Side-chain edits in a nanobody directed at a plant K Homology domain

A site that mixes nonpolar helix surface with charged side chains and an adjoining loop poses two chemical problems at once. A binder has to fit the nonpolar part closely enough to exclude water, while compensating any polar group that it covers. The site studied here belongs to a K Homology domain-containing protein from flowering plants (Mesangiospermae), and the binder was a nanobody (VHH). All structures and binding effects described are model predictions, and experiments might show otherwise.

Target sequence: MYRGSQPAIITSTTVEVVVPRSLVPIIHGEDGACLKQIRQFSDAKITITEPKPGSAETVIIISGTPEQTHAAQSLIQAFVMSERESA

Starting nanobody: QVQLQESGGGLVAAGGSLRLSCAASGNVLIILRAGWYRQAPGKERELVASIRRSGRTNYADSVKGRFTISRDNAKNTVYLAMASLKPEDTAVYYCAAEVIYRDSSTGRITISYDYWGQGTQVTVSS

A model of the two together, with the target as the first chain:
Amino acid sequence: MYRGSQPAIITSTTVEVVVPRSLVPIIHGEDGACLKQIRQFSDAKITITEPKPGSAETVIIISGTPEQTHAAQSLIQAFVMSERESA
Amino acid sequence: QVQLQESGGGLVAAGGSLRLSCAASGNVLIILRAGWYRQAPGKERELVASIRRSGRTNYADSVKGRFTISRDNAKNTVYLAMASLKPEDTAVYYCAAEVIYRDSSTGRITISYDYWGQGTQVTVSS
């Protein structure tokens, strides 16, 4: 049983996901609405980094428990896949 | 468990209007994309209209200008407003959706693909 005088140390991991810059608008969504939902549903900390000049890619930094980071990655993939333009 | 429930079908005279609804239930967090399909007797099911989470829509050529797909994210509901109906629009209309839901048995966030409603009949009399 953990003593109440010390905060629990929760195992956290950080995952970096490299994505094409063109996907950032889909992941972010209008006024950040998609990103807010991804954070809310996964309970993960998510940062979309500013891409380096001239880079076609950007890095998304995801932190949390392994379950939280996996949920965030799955949600990002689902949002991207669902927004692909149909032929 | 996710369920899609269509409603709003019925009998209408040519030139008339109907509004179909498709409500998603079962701990659905978000509808990622949804579509209305229809199947007339002896024919294959065909896409009528689709809508993305972003609101982007796509329509079959046969219904453009007459049908409008829309969504209410707060109600997890997708609509098909059908106007200027023709006898050739007679079919069973099905809702299909890709959803994100929380599985009550595992507590995990799950993506459901290829989930369909039971269909609602639309009959347009000449």

Numbering runs sequentially along each chain and follows no antibody scheme. Target residues are labelled as such, and all others are the nanobody's, whose binding loops are CDR1, CDR2 and CDR3. Each mutant was made from and compared with the baseline, the best design up to that point.

The first edit, I30V, shortened a CDR1 side chain that lay against target Q37 and F41. It was expected to enhance affinity and entered the baseline. V30 retained only target F41, while L32 reached target A78 and I109 left target F41. The smaller residue may have let the loop settle differently against the helices.

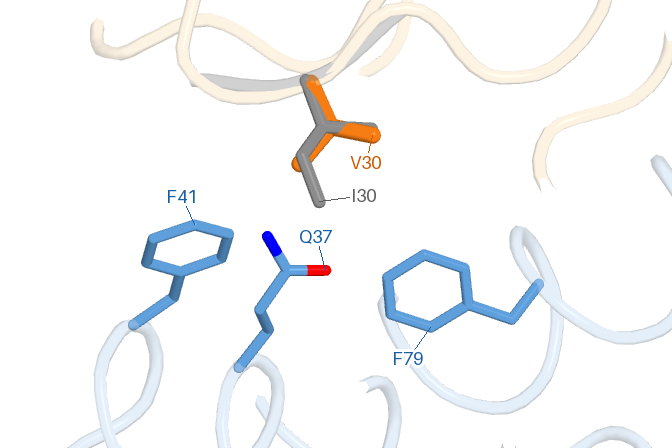
I30V beside target Q37, F41 and F79, with the old side chain in gray, the new one in orange and target residues in blue. Throughout, dashed lines are the polar contacts of just the one model drawn; the text follows the consensus of the predictions, so the two can differ.

E98M replaced a CDR3 glutamate that only grazed target S82. By the model, this mutant was more likely to bind, and it became the baseline. M98 rested on target A78 and S82, suggesting that a flexible nonpolar chain suited these small residues better than a carboxylate, which is costly to take out of water. Elsewhere, Y113 met target M81, I109 regained target F41 and R108 paired with target E67, although R33 lost a hydrogen bond to the backbone of target S82.

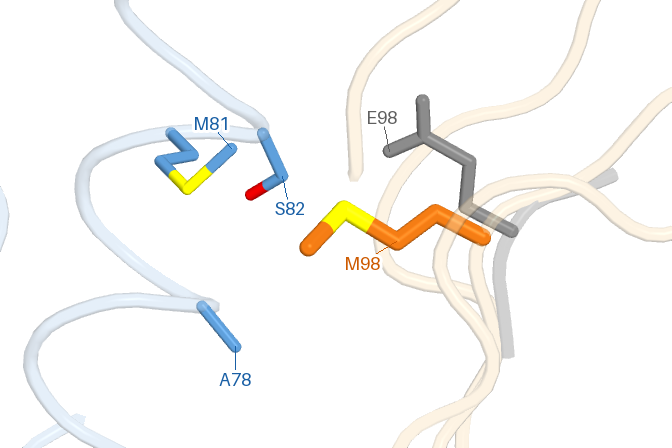
E98M with target A78, M81 and S82.

R108K exchanged one basic residue for another in CDR3, where the arginine lay against target E67 and formed a salt bridge with it. Predicted binding was essentially unchanged, and the baseline kept R108. The lysine scarcely reached target E67, so the bridge probably contributed little.

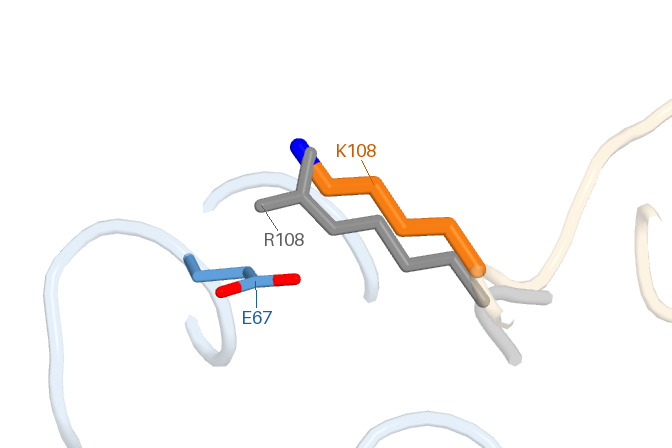
R108K near target E67.

M98D+Y113D put aspartates at two CDR3 positions, where M98 had touched target A78 and S82 and Y113 had touched target M81. The pair was expected to hurt and was dropped. Neither aspartate kept a lasting contact. Short, charged side chains were presumably poor cover for this largely nonpolar patch, although their separate effects were unresolved.

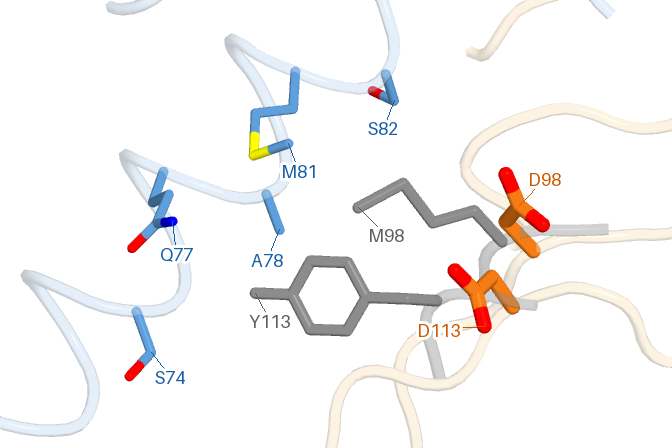
M98D+Y113D facing the target helix around A78, M81 and S82.

R33D+R53T removed two arginines. R33 in CDR1 had formed a salt bridge with target E85, and R53 in CDR2 had hydrogen-bonded to target Q37 and leaned on target F79. The model made this mutant far less likely to bind, and it was discarded. No reliable bound arrangement emerged. Losing positive charge and adding a carboxylate near target E83 and E85 could explain this, but either edit might have dominated.

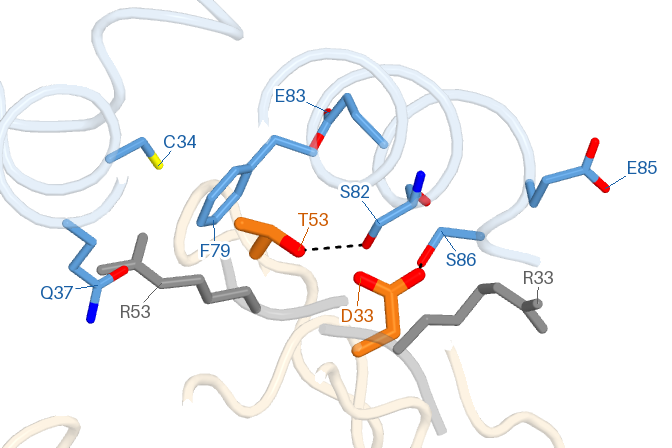
R33D+R53T among target residues including Q37, F79, E83 and E85.

L32A+N58F+I111P involved all three loops. L32 in CDR1 had covered target A78, F79 and S82, N58 in CDR2 had brushed target S86, and I111 in CDR3 had sat on target S74 and A78. A large reduction in affinity was expected, so the baseline stood. The model could not place the mutant with confidence. Alanine may have left a cavity and proline may have distorted CDR3, with the role of N58F unknown.

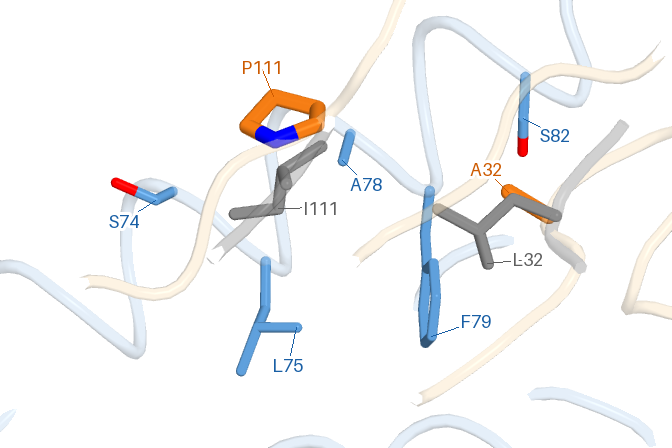
L32A and I111P with target S74, L75, A78, F79 and S82.

V30F introduced an aromatic ring where the CDR1 valine touched target F41. The mutant was about as likely to bind as the baseline, by the model, and was not adopted. F30 reached target Q37 as well as F41, but L32 lost target S82 and I109 lost target F41. The gain and the losses may have cancelled.

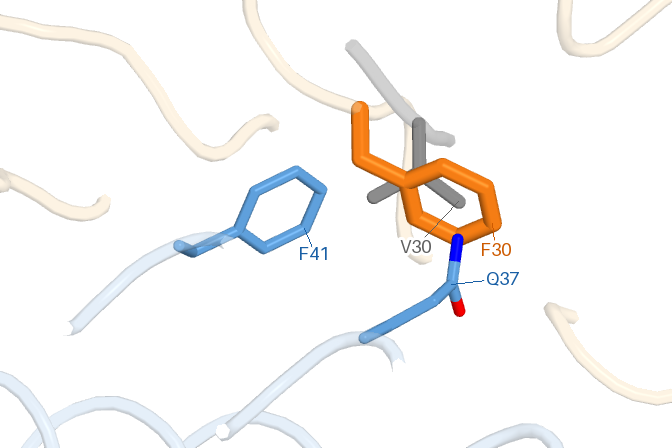
V30F next to target Q37 and F41.

R52P+I109V altered CDR2 and CDR3. R52 had lain against target E83 and hydrogen-bonded to the backbone of target E85, while I109 had contacted target F41 and L75. The combination was expected to help, and both edits were carried forward. P52 still touched target E83, and V109 kept target F41. R33 recovered its hydrogen bond to the backbone of target S82, while R56 lost one to that of target E83. Proline may have steadied CDR2, but neither edit was tested alone.

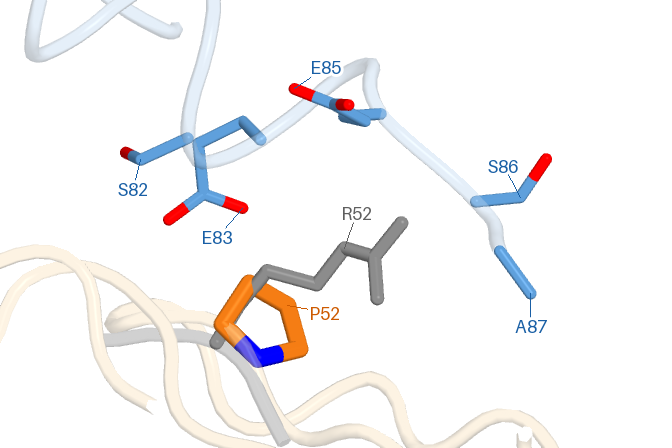
R52P beside target S82, E83, E85, S86 and A87.

P52F+V109P+I111L changed the residues then resting on target E83, on target F41, and on target S74, L75 and A78, respectively. This mutant was much less likely to bind, by the model, and was set aside. F52 added target S82 and P109 added target L75, but L111 kept only target A78. R56 regained its backbone hydrogen bond, whereas M98 lost target A78 and I100 lost target F41. A looser fit of CDR3 plausibly outweighed the additions.

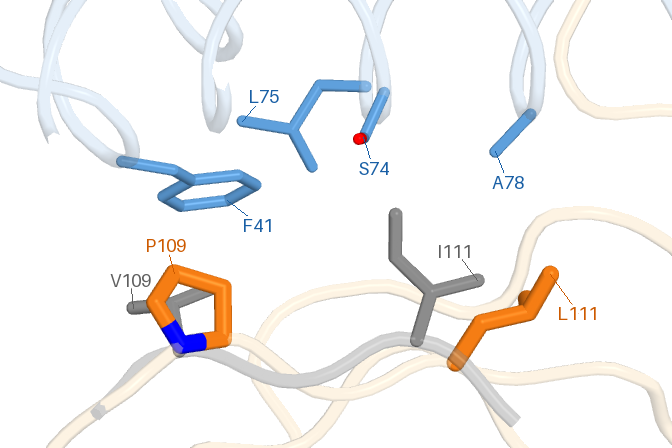
V109P and I111L with target F41, S74, L75 and A78.

In P52Y+N58T+I100W, the proline had touched target E83, N58 had no persistent partner, and I100 in CDR3 had nestled among target F41, L75 and F79. The edits were expected to hurt severely and were not kept. The complex had no dependable predicted geometry. Tryptophan may have been too bulky for that space, although both mutants with an aromatic residue at position 52 fared badly as well.

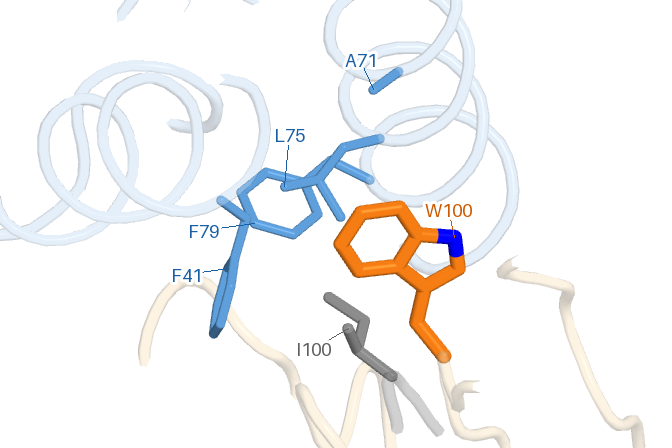
I100W among target F41, A71, L75 and F79.

Y113D, this time alone, replaced the CDR3 tyrosine lying on target M81. Predicted affinity fell sharply, and the tyrosine stayed. The model found no convincing way to seat the mutant. The edit was thus damaging by itself in this baseline, probably because it exchanged a ring that could cover methionine for a small charged group.

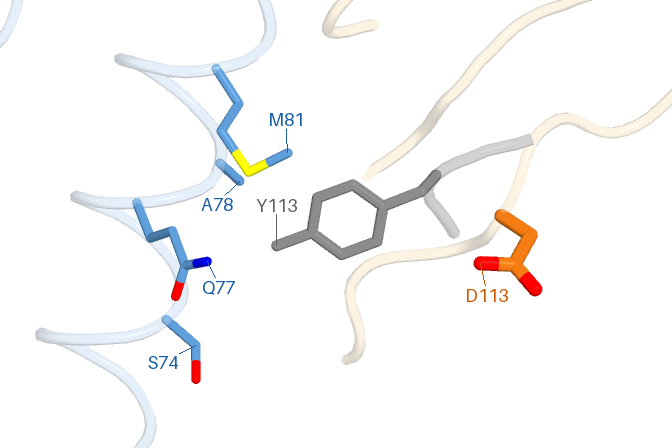
Y113D with target S74, Q77, A78 and M81.

L29I swapped the CDR1 leucine contacting target F41 for its isomer. By the model, binding became far less likely, and the baseline was retained. The mutant's placement was too uncertain for contacts to explain the result. Isoleucine branches nearer the backbone, which may have disturbed the loop in this setting.

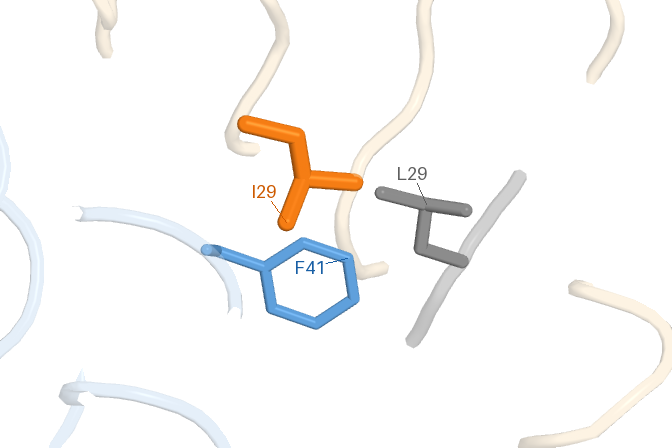
L29I beside target F41.

V30F was tried again in the baseline now carrying R52P+I109V, where V30 still touched target F41. Here it was expected to reduce affinity greatly and was rejected. F30 contacted target Q37, F41 and F79, and V109 gained target A71 and L75. However, R33 traded its hold on target S82 for a salt bridge with target E85, and P52 left target E83. Since the edit had been neutral earlier, its cost apparently depended on the surrounding residues, perhaps through this rearrangement at the end of the target helix.

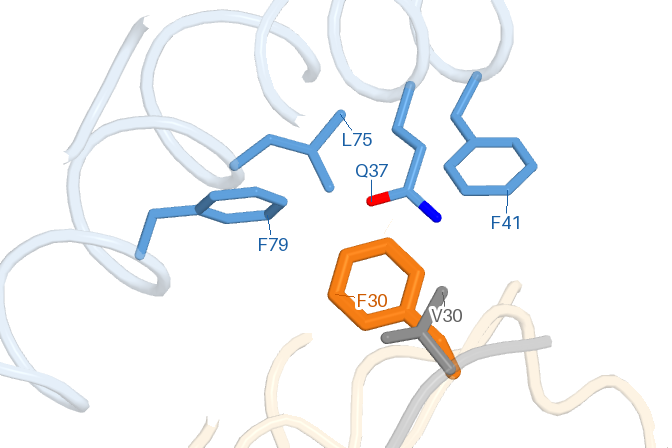
V30F with target Q37, F41, L75 and F79.

V30I+L32G+R33K lay wholly in CDR1. V30 had touched target F41, L32 had covered target A78, F79 and S82, and R33 had rested on target S82 and bonded to its backbone. The set was expected to hurt greatly and went no further. The nanobody shifted, making new CDR3 contacts while R53 lost target C34 and E83. I30 added target F79, but G32 hardly met the target, and K33 touched target S82 without the hydrogen bond. Loss of the leucine was a plausible cause, though not an isolated one.

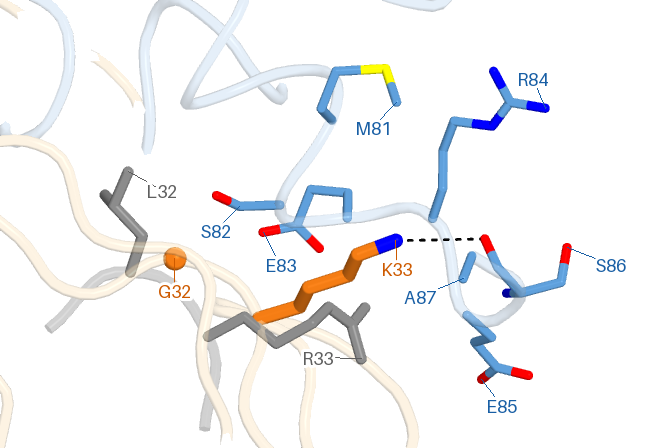
L32G and R33K along the target stretch from M81 to A87.

Y113W enlarged the CDR3 ring that sat on target M81. The mutant was less likely to bind, by the model, so Y113 remained. W113 touched target A78 as well as M81, and the contacts therefore did not explain the decline. The larger ring may simply have fitted less comfortably.

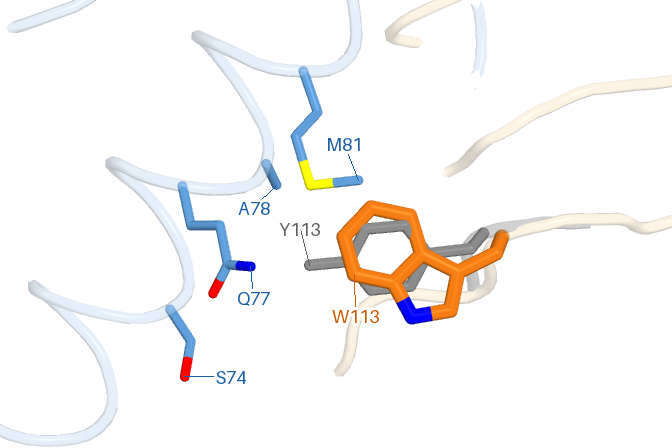
Y113W near target S74, Q77, A78 and M81.

I100M put an unbranched chain in place of the CDR3 isoleucine among target F41, L75 and F79. A steep loss of affinity was predicted, and the edit was discarded. No trustworthy complex was obtained. Because methionine is also nonpolar, the position seemed to need the compact shape of isoleucine in addition to its hydrophobicity.

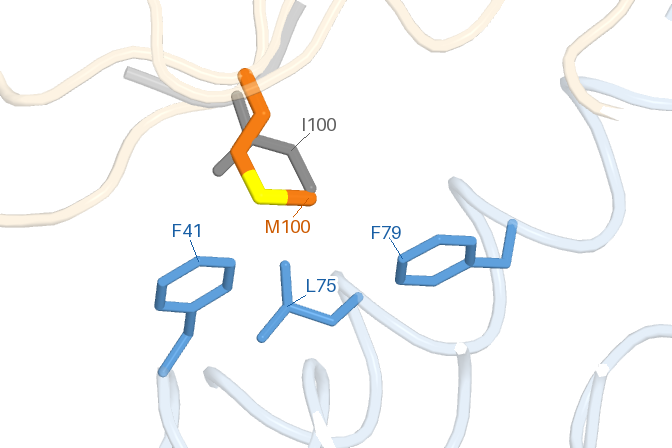
I100M with target F41, L75 and F79.

L29I+V30F+R108K combined edits to the two CDR1 residues on target F41 with one to the CDR3 arginine paired with target E67. Together they were expected to enhance affinity, and all three entered the baseline. I29 kept target F41, F30 now lay against target C34, Q37 and F79, and K108 had no stable partner. R33 gained a hydrogen bond to the backbone of target E83 and S54 reached target I26, while R53 gave up target C34 and Q37 and I100 left target F41. L29I and V30F had each been strongly unfavorable in the same baseline, and R108K had been neutral in an earlier one, so the effects were not additive. The adjacent CDR1 edits may have accommodated each other, although a contribution from K108 could not be excluded.

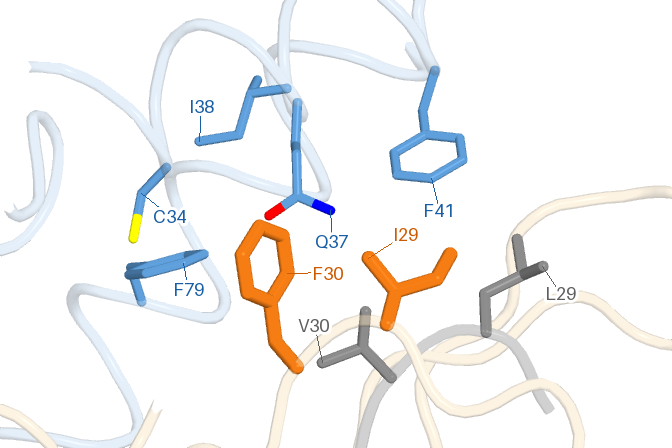
L29I and V30F among target C34, Q37, I38, F41 and F79.

F30I+I111L replaced the CDR1 ring on target C34, Q37 and F79 and the CDR3 isoleucine on target S74 and A78. The model rated the mutant far less likely to bind, and neither edit was kept. Its position on the target was unresolved. Removing the ring may have left a gap, but I111L had also appeared in an earlier strongly unfavorable mutant and could have been responsible.

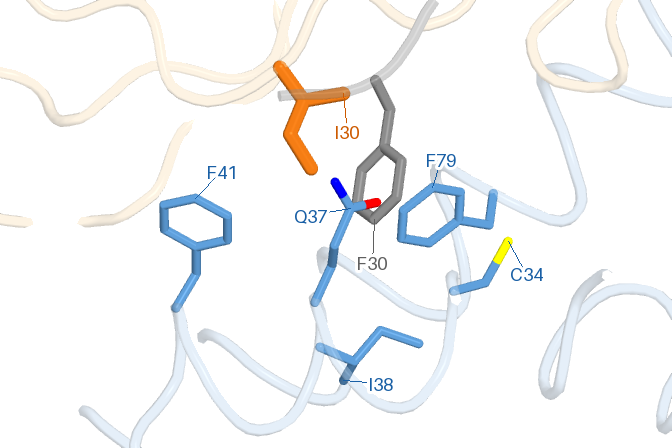
F30I with target C34, Q37, I38, F41 and F79.

V99L lengthened a CDR3 residue that had no sustained contact with the target. It was expected to help and was adopted. L99 made no sustained contact either, leaving the gain unexplained. An indirect effect on its neighbors M98 and I100 was one possibility.

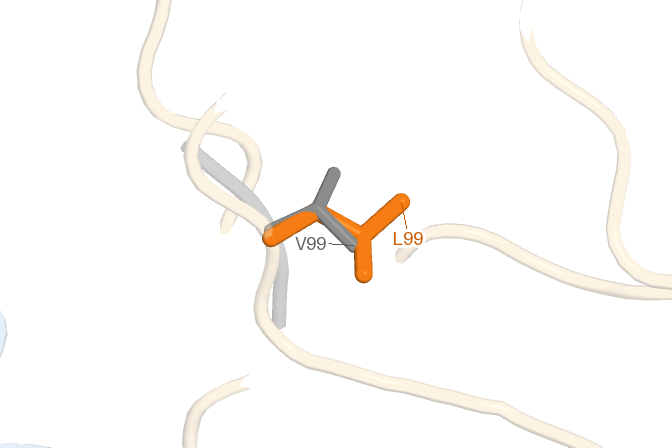
V99L, with no target residue close enough to be drawn.

The best design overall was this mutant, which differed from the start by L29I+I30F+R52P+E98M+V99L+R108K+I109V. By the model, it was far more likely to bind than the starting nanobody, and its interface was predicted with confidence.

Final nanobody: QVQLQESGGGLVAAGGSLRLSCAASGNVIFILRAGWYRQAPGKERELVASIPRSGRTNYADSVKGRFTISRDNAKNTVYLAMASLKPEDTAVYYCAAMLIYRDSSTGKVTISYDYWGQGTQVTVSS

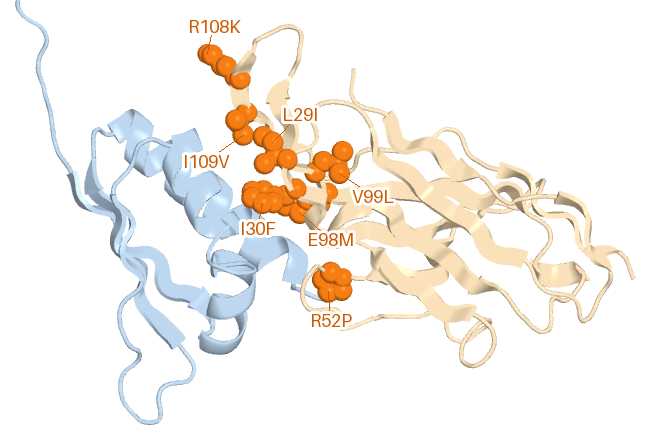
The whole final complex, with the target in pale blue, the nanobody in pale orange and side chains that differ from the start as orange spheres.

The predictions favored closely fitted nonpolar side chains across the target helices. In CDR3, these were methionine at 98 on target A78 and S82, isoleucine at 100 on target L75 and F79, and tyrosine at 113 on target M81, each supported by a single edit, as was the noncontacting leucine at 99. L32, V109 and I111 extended the cover over target F41, L75, A78 and F79, although they were varied only in combinations. In CDR1, I29 on target F41 and F30 on target C34, Q37 and F79 were favored only when introduced together, alongside K108. Where the target helix gave way to loop, the preferred design had P52 against target E83 and hydrogen bonds from R33, R53 and S54 to the stretch from target S82 to R84. The salt bridge to target E67 appeared dispensable.

The predictions argued against aspartate or tryptophan at 113, methionine at 100, and L29I or V30F alone. They also disfavored combinations that shrank L32, replaced R33 or I111, or put an aromatic ring at 52. Added bulk and extra contacts were no assurance of better predicted binding, which seemed to depend on each side chain fitting both the target and its own neighbors.